Mutating a minibinder against maltose O-acetyltransferase

The target was maltose O-acetyltransferase from Bacteroidia.

Target sequence: MILGGIKTGDEVNIYPSVSFNHVVFGNNLKIGKECQLFGAPDMPLLIGDNTIIGMYVIIDGSCAKIHIGKNVSIAQQTVIVADWQVVDGSKTAGYFAVKSAPITIGNNTWIGSSCVIAPGVTIGECCIIATNSYVAEDVPSYSVYGGSPARLIKVLNPEELG

Starting binder: VDFDDKLGRLTLEVSDNYSLTFTQKGDDLIVRVEPGENYKEDDFPFNFKDEVERFLNKYGFKDLDDLFKALLQ

Computed backbone of the complex, before any changes:
Amino acid sequence: MILGGIKTGDEVNIYPSVSFNHVVFGNNLKIGKECQLFGAPDMPLLIGDNTIIGMYVIIDGSCAKIHIGKNVSIAQQTVIVADWQVVDGSKTAGYFAVKSAPITIGNNTWIGSSCVIAPGVTIGECCIIATNSYVAEDVPSYSVYGGSPARLIKVLNPEELG
Amino acid sequence: VDFDDKLGRLTLEVSDNYSLTFTQKGDDLIVRVEPGENYKEDDFPFNFKDEVERFLNKYGFKDLDDLFKALLQ
């Protein structure tokens, strides 16, 4: 039984050992080796044009929608997960009220290596997420966030971006 | 075209340098891009659309869903 299609644009360049399903690829993508990219049949993972995904990245939108914008850079070993996997009936299962929630990464945003983006986070456009950050709150456009948990470091001047 | 169903896997040799492996996971199929037997480290990355379309056209399928329907009958 075939449970999902794959849609792809032009120039989607995939390095070895990448696993995926339920993904809509835009144009001109570079996907580093050993990535795992998952969407859901009714909520596919969307990856916009000109986006570069570093090696060993996990993007797991199997339980809620993940939308990666255009011109996004995601550095190696970053994990973007839209679901808190927890065993039903565990005494800790109810600690977080929200078990899954969508994630959006805005256009032109750069996410450093070894970051974790939590369920329900919206990262705006033209953001920078410092290496080794845990992003558990929304990041307004034109912001630099970093740390664990991530906090605002700097508001970007658009003239600094060009 | 090579079939290896020992572990619930189907491997398609899409080109000399690359293959697509489909693994059953629950009700879904996971797609994996693997190095082929002739892959060399300094080769360019796998161009997904071009290589898959070339393979599908060679065997007369319109898309991957069409191929899976035929193989899983």
């Amino acid at each position: 039984m075939i449970l999902g299609g794959i849609k792809t644009g032009d120039e989607v360049n995939i390095y070895p050992s990448v696993s995926f399903n339920h993904v809509v690829f835009g144009n001109n993508l570079k996907i580093g080796k050993e990535c795992q990219l998952f969407g859901a049949p009714d909520m596919p993972l969307l990856i916009g044009d000109n986006t570069i995904i570093g090696m060993y990245v996990i993007i797991d939108g199997s339980c809620a929608k993940i939308h990666i914008g255009k011109n996004v850079s995601i550095a190696q070993q970053t994990v973007i997960v839209a679901d808190w996997q927890v065993v039903d009936g565990s005494k800790t299962a109810g600690y977080f009220a929200v078990k899954s929630a969508p994630i959006t990464i805005g256009n032109n945003t750069w996410i450093g290596s070894s970051c974790v983006i939590a369920p329900g986070v919206t990262i705006g456009e033209c953001c920078i997420i410092a290496t080794n950050s845990y992003v558990a709150e929304d990041v307004p456009s034109y912001s630099v966030y970093g740390g664990s948990p991530a906090r605002l470091i700097k508001v970007l001047n658009p003239e600094e971006l060009g | 075209v090579d079939f290896d169903d020992k572990l619930g896997r189907l491997t398609l040799e899409v080109s000399d340098n690359y293959s697509l492996t489909f693994t059953q996971k629950g009700d879904d199929l996971i797609v994996r891009v693997e190095p082929g037997e002739n892959y060399k480290e300094d080769d360019f990355p796998f161009n997904f659309k071009d290589e898959v379309e070339r393979f599908l056209n060679k065997y007369g399928f319109k898309d991957l869903d069409d191929l899976f329907k035929a193989l899983l009958q």

Every structure and effect described here was computed rather than measured.

Round 1 tried D27P+L72M, which left predicted affinity about unchanged. Neither the starting binder nor this variant, altered in a loop and in helix 2, could be placed reliably on the target, so there were no contacts to interpret. The starting design was retained.

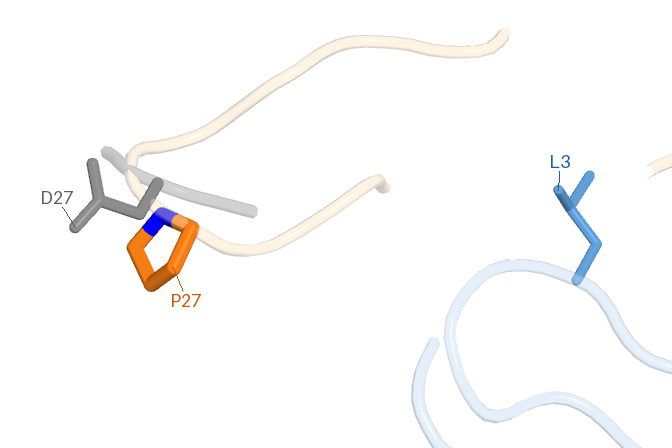
Binder mutation D27P near target L3, with the old side chain gray, the new one orange and the target blue. Throughout, dashed lines are the polar contacts of just the one model drawn; only those that persist from model to model count as bonds in the text.

In round 2, variant F46Q+K69L behaved in the prediction much like the starting design. Removing an aromatic ring from a loop and a charge from helix 2 still left the binding mode uncertain. Neither mutation was kept.

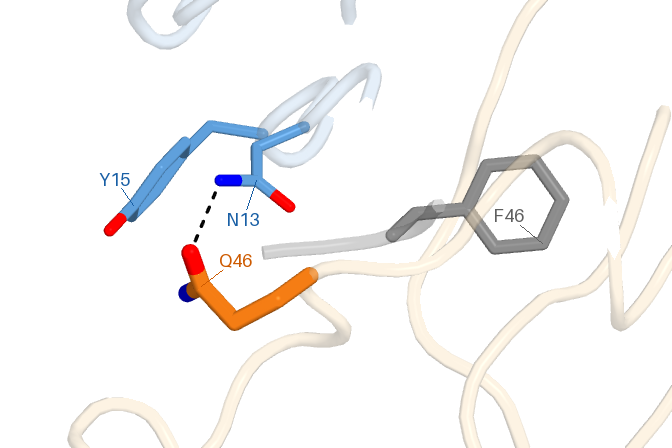
F46Q near target N13 and Y15, with the old binder laid onto the new pose.

For L29I+V31A+D65E in round 3, the predicted binding verdict was favorable. A defined complex emerged, with binder strand 4 alongside a target strand. Binder I29 rested against target L3 and G4 and made a backbone hydrogen bond to N21. Binder A31 paired backbones with target F20 and packed against it, while E65 in binder helix 2 had no lasting contact. The smaller alanine may have let the strands approach, though its effect was not isolated. This became the best design so far.

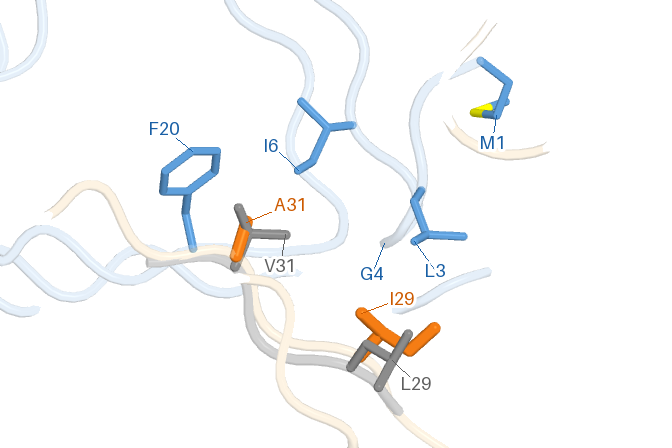
V31A and L29I with target M1, L3, G4, I6 and F20.

Round 4 introduced F22E+R32T+N47F, which sharply lowered predicted affinity. Previously, F22 in binder strand 3 had touched target L3, binder R32 had hydrogen-bonded to target S17 and S19, and binder loop residue N47 to target E11. The variant had no dependable placement and was dropped. A charge beside target L3 was one plausible cause, as was disrupted hydrogen bonding.

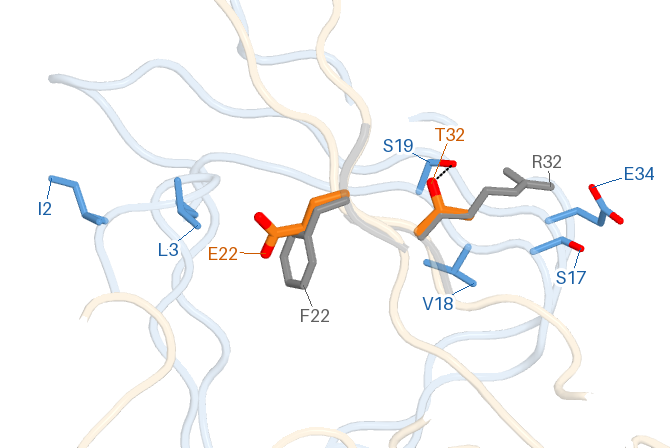
R32T and F22E with target I2, L3, S17, V18, S19 and E34.

In round 5, variant F46M+F48L was modelled as a greatly improved binder. In binder helix 1, F48 had contacted target I6, T8, I14 and F20. Leucine gave up I6, held the others and added target I2, V12 and F25, suggesting that it fitted this hydrophobic patch better than a flat ring. Backbone bonds from binder positions 46 and 48 to target I14 and V12 persisted, and binder F22 and V52 now reached target I2. Both mutations were carried forward, their separate contributions unresolved.

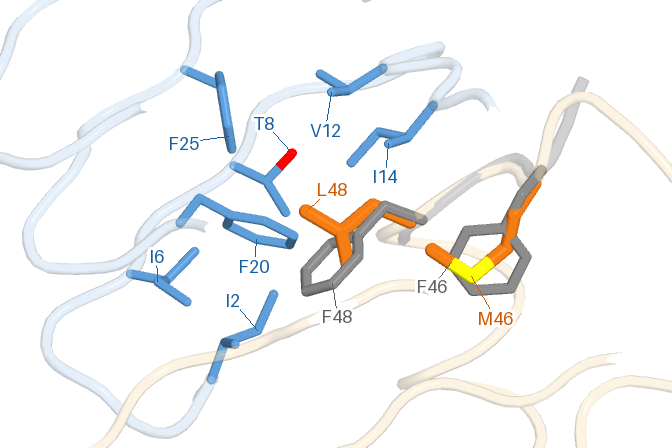
F48L and F46M with target I2, I6, T8, V12, I14, F20 and F25.

For D5K+Y59E in round 6, the computed verdict on binding was favorable. Neither binder position, in a loop and helix 1 respectively, touched the target consistently before or after, so the contacts did not explain the gain. Both mutations joined the best design so far.

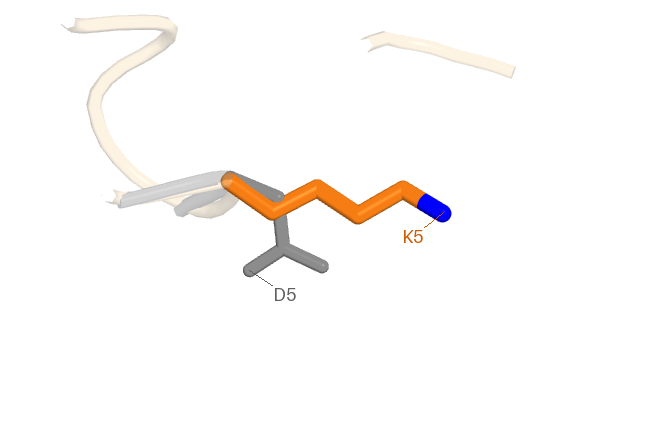
D5K, with no target residue close enough to be drawn.

Round 7 tested F44E+N47D, which lowered predicted affinity. Binder loop residue F44 had lain against the rings of target Y15 and P16, and glutamate lost that packing. At binder position 47, aspartate replaced a hydrogen bond to target E11 with a likely repulsion, since its carboxylate, unlike an amide, offers no donor. The pair was discarded.

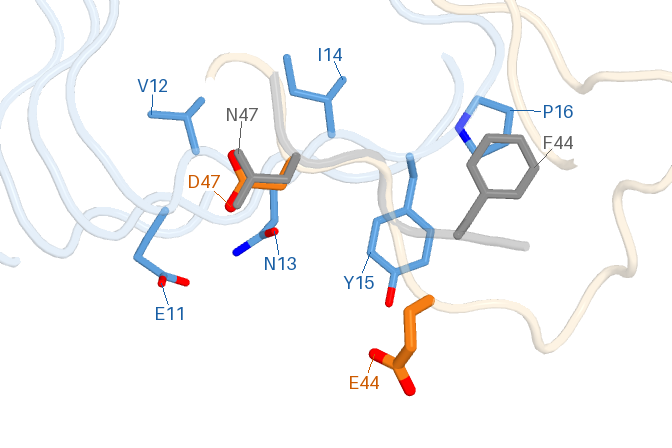
N47D and F44E with target E11, V12, N13, I14, Y15 and P16.

In round 8, variant D2E+D43S+N47D behaved as a weaker binder in the prediction. Binder position 2 stayed off the interface, and binder S43 only grazed target Y15. Binder D47 again faced the negative charge of target E11, while binder F44 lost its packing and R32 its bond to target S17. Any of these changes could have contributed, and the variant was set aside.

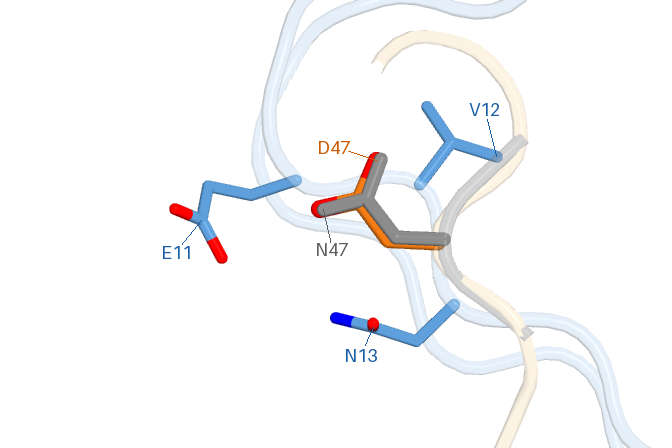
N47D with target E11, V12 and N13.

For M46V+N47F in round 9, the predicted binding verdict was unfavorable. Binder V46 preserved the backbone bond to target I14 but lacked the packing that the longer methionine had by then. Binder F47 leaned on target N13 instead of bonding to E11, and binder F44 came away from target Y15 and P16. The new ring apparently did not compensate, and neither mutation was kept.

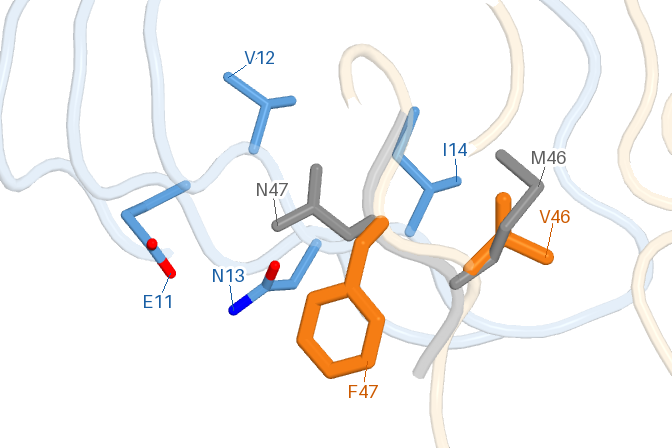
M46V and N47F with target E11, V12, N13 and I14.

Round 10 brought A31W+P45L, which greatly reduced predicted affinity. Binder W31 kept target F20 and reached L3 and I6, but binder I29 lost target G4 and N21, as though the bulky ring had disturbed the strand. Binder P45 had packed along target N13, I14 and Y15, whereas leucine made only a backbone bond with I14. The variant was dropped.

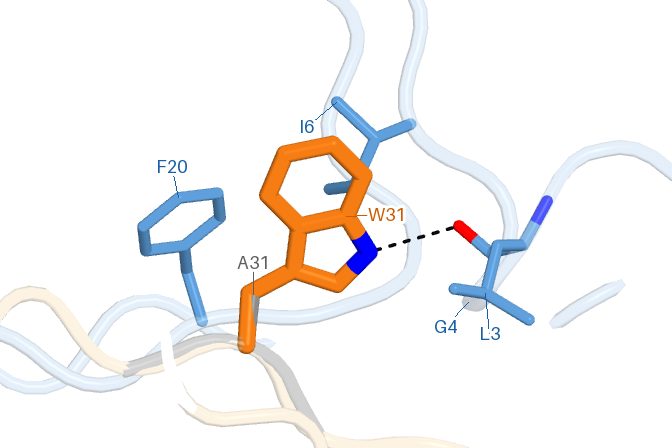
A31W with target L3, G4, I6 and F20.

In round 11, variant V33D+L64F was modelled as a severely compromised binder. Binder D33 maintained strand pairing with target S17 and V18 and even added hydrogen bonds, but traded packing against I14 for P16. In helix 2, binder F64 touched target I2 as well as L3. Stripping water from a carboxylate near hydrophobic residues may have cost more than these contacts returned. Neither mutation was retained.

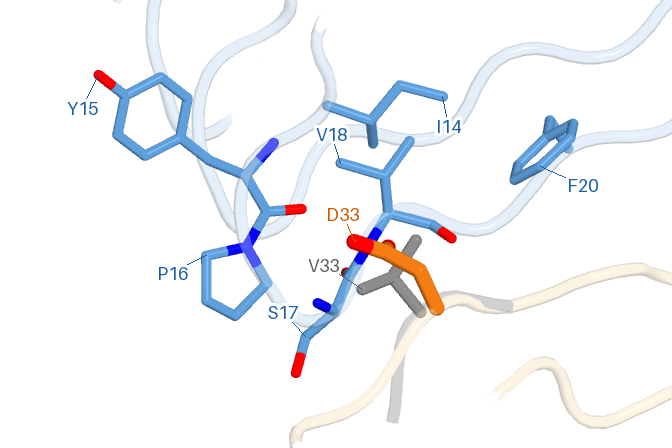
V33D with target I14, Y15, P16, S17, V18 and F20.

For R32T+P45K in round 12, the computed binding verdict was strongly unfavorable. The shorter binder T32 still bonded to target S19 but lost arginine's packing and hydrogen bond with S17. Binder K45 touched target N13 and Y15 but no longer I14, and removing proline may also have loosened the loop. The best design so far stood.

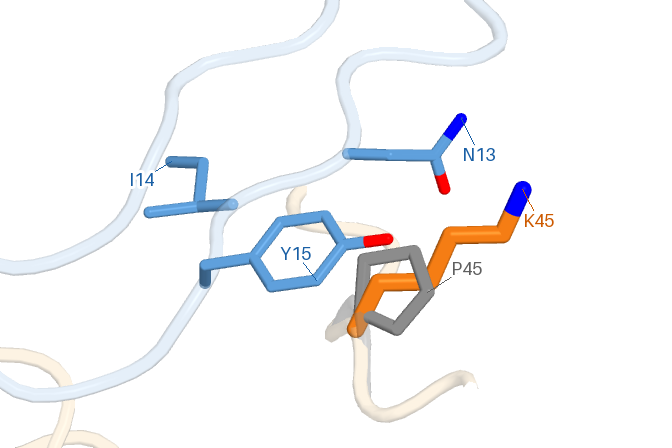
P45K with target N13, I14 and Y15.

Round 13 tried L20N+Y39L, which cut predicted affinity steeply. Binder loop residue Y39 had rested on target P16, while L20 in binder strand 3 had only brushed target F20. The variant could not be placed with confidence and was discarded. Losing the aromatic contact might have mattered, or the polar asparagine might have unsettled the binder's own fold.

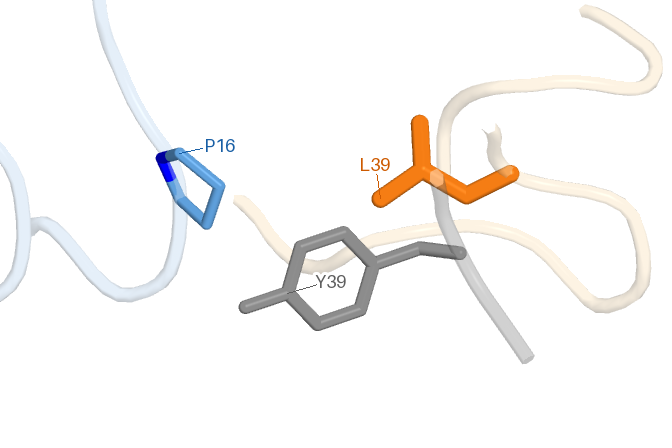
Y39L with target P16.

In round 14, variant F44W+L64F came out as a poorer predicted binder. Binder W44 retained target Y15 and P16 and added I14. Binder position 64, however, switched from target L3 to I2, and binder E65 and F68 also lost contacts they had formed with L3. Losing helix 2's hold there may have outweighed the added packing. The pair was not kept.

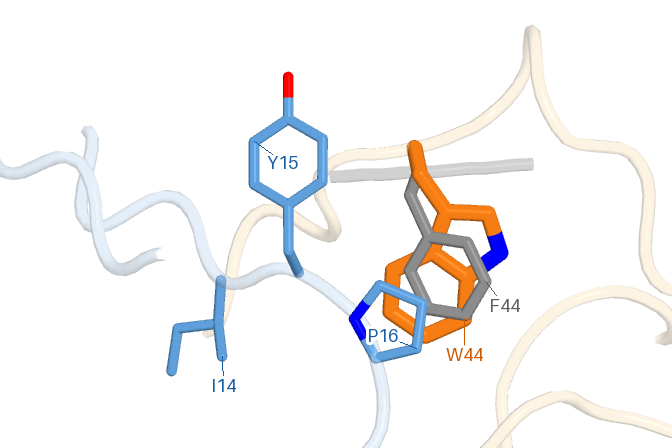
F44W with target I14, Y15 and P16.

For R32H+K49P in round 15, the modelled binding verdict was strongly unfavorable. Binder H32 kept the bond to target S19 but bonded to the backbone of V18 instead of S17. Binder P49 forfeited lysine's salt bridge with target D10, and neighboring binder L48 lost target T8. Proline, lacking a backbone NH, may also have strained helix 1. Both mutations were dropped.

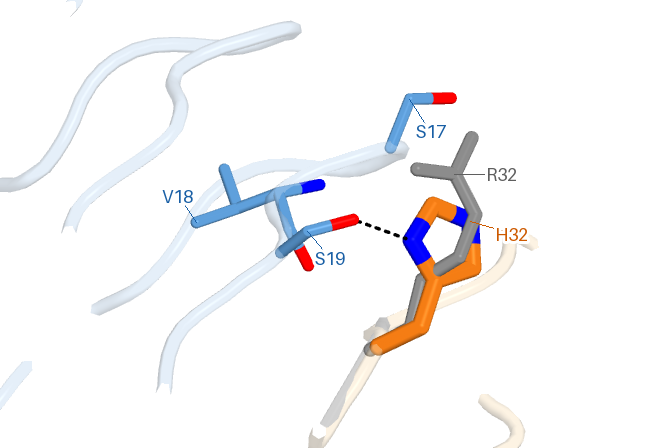
R32H with target S17, V18 and S19.

Round 16 tested D28E+N47D, which lowered predicted affinity. Binder E28 preserved the hydrogen bond to target H22, while binder D47 once more put a negative charge beside target E11. Every variant containing N47D had fared worse, pointing to that lost bond and repulsion, although it was never tried alone. The variant was set aside.

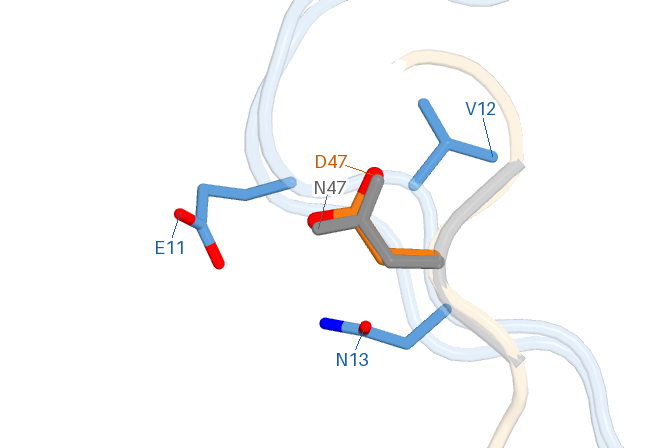
N47D beside target E11, V12 and N13.

In round 17, variant F44G+N47W+L48V behaved as a far weaker binder in the prediction. Binder V48 kept its backbone bond with target V12 but packed only against I14, probably being too short to fill leucine's place. Binder G44 scarcely reached target Y15, and binder W47 lay against target E11 and N13, hydrogen-bonding to N13 rather than E11. None was carried forward.

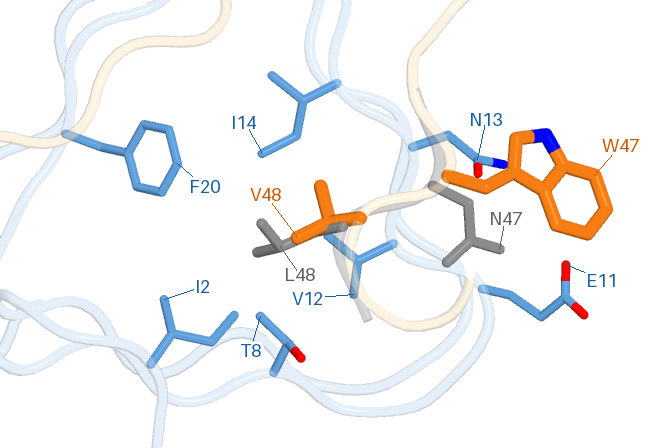
L48V and N47W with target I2, T8, E11, V12, N13, I14 and F20.

For A31K+K49L in round 18, the predicted binding verdict was strongly unfavorable. The binder shifted, its K31 reaching target G4, I6 and N21, and its L49 settling on target I6 and F20 without the salt bridge to D10. Binder F22, I29 and F44 each lost some packing. As with tryptophan, a long side chain at position 31 may have crowded the interface. The variant was discarded.

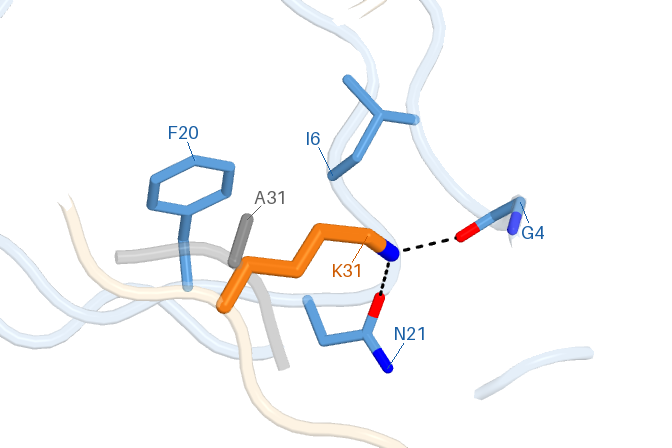
A31K with target G4, I6, F20 and N21.

The best design overall came from round 6. It carried D5K+L29I+V31A+F46M+F48L+Y59E+D65E and was predicted to bind far better than the start, with a confidently modelled interface.

Final binder: VDFDKKLGRLTLEVSDNYSLTFTQKGDDIIARVEPGENYKEDDFPMNLKDEVERFLNKEGFKDLEDLFKALLQ

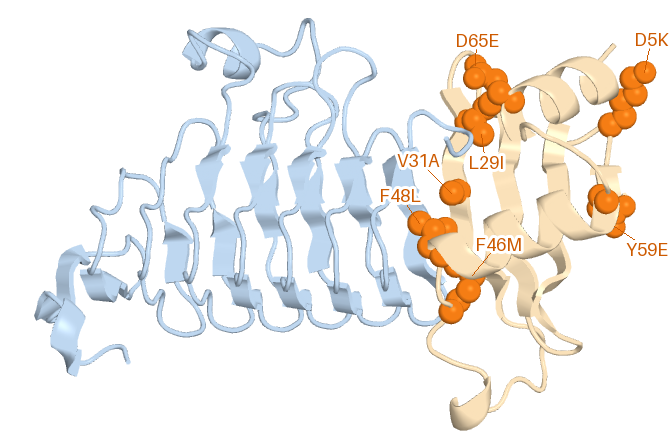
The final complex, with the target pale blue, the binder pale orange and side chains that differ from the start as orange spheres.

Against this target, the predictions favored backbone pairing along two stretches: binder A31 and V33 with target F20, V18 and S17, and binder M46 and L48 with target I14 and V12. Around these they favored well-fitted hydrophobic side chains: a small one at binder position 31, valine at 33, and leucine at 48 in the patch around target I14 and F20. Binder F22, I29, L64 and F68 covered target L3, while the rings of binder Y39, F44 and P45 lined target N13 through P16. The preferred polar partners were a neutral donor at binder 47 for target E11, arginine at binder 32 for target S17 and S19, and lysine at binder 49 for target D10.

Although mutations were always tested in combination, the predictions argued against acidic residues at binder positions 22, 33, 44 and 47, extra bulk at 31 and 64, a shorter side chain at 48, and replacing P45. Added contacts generally did not help when established ones were lost.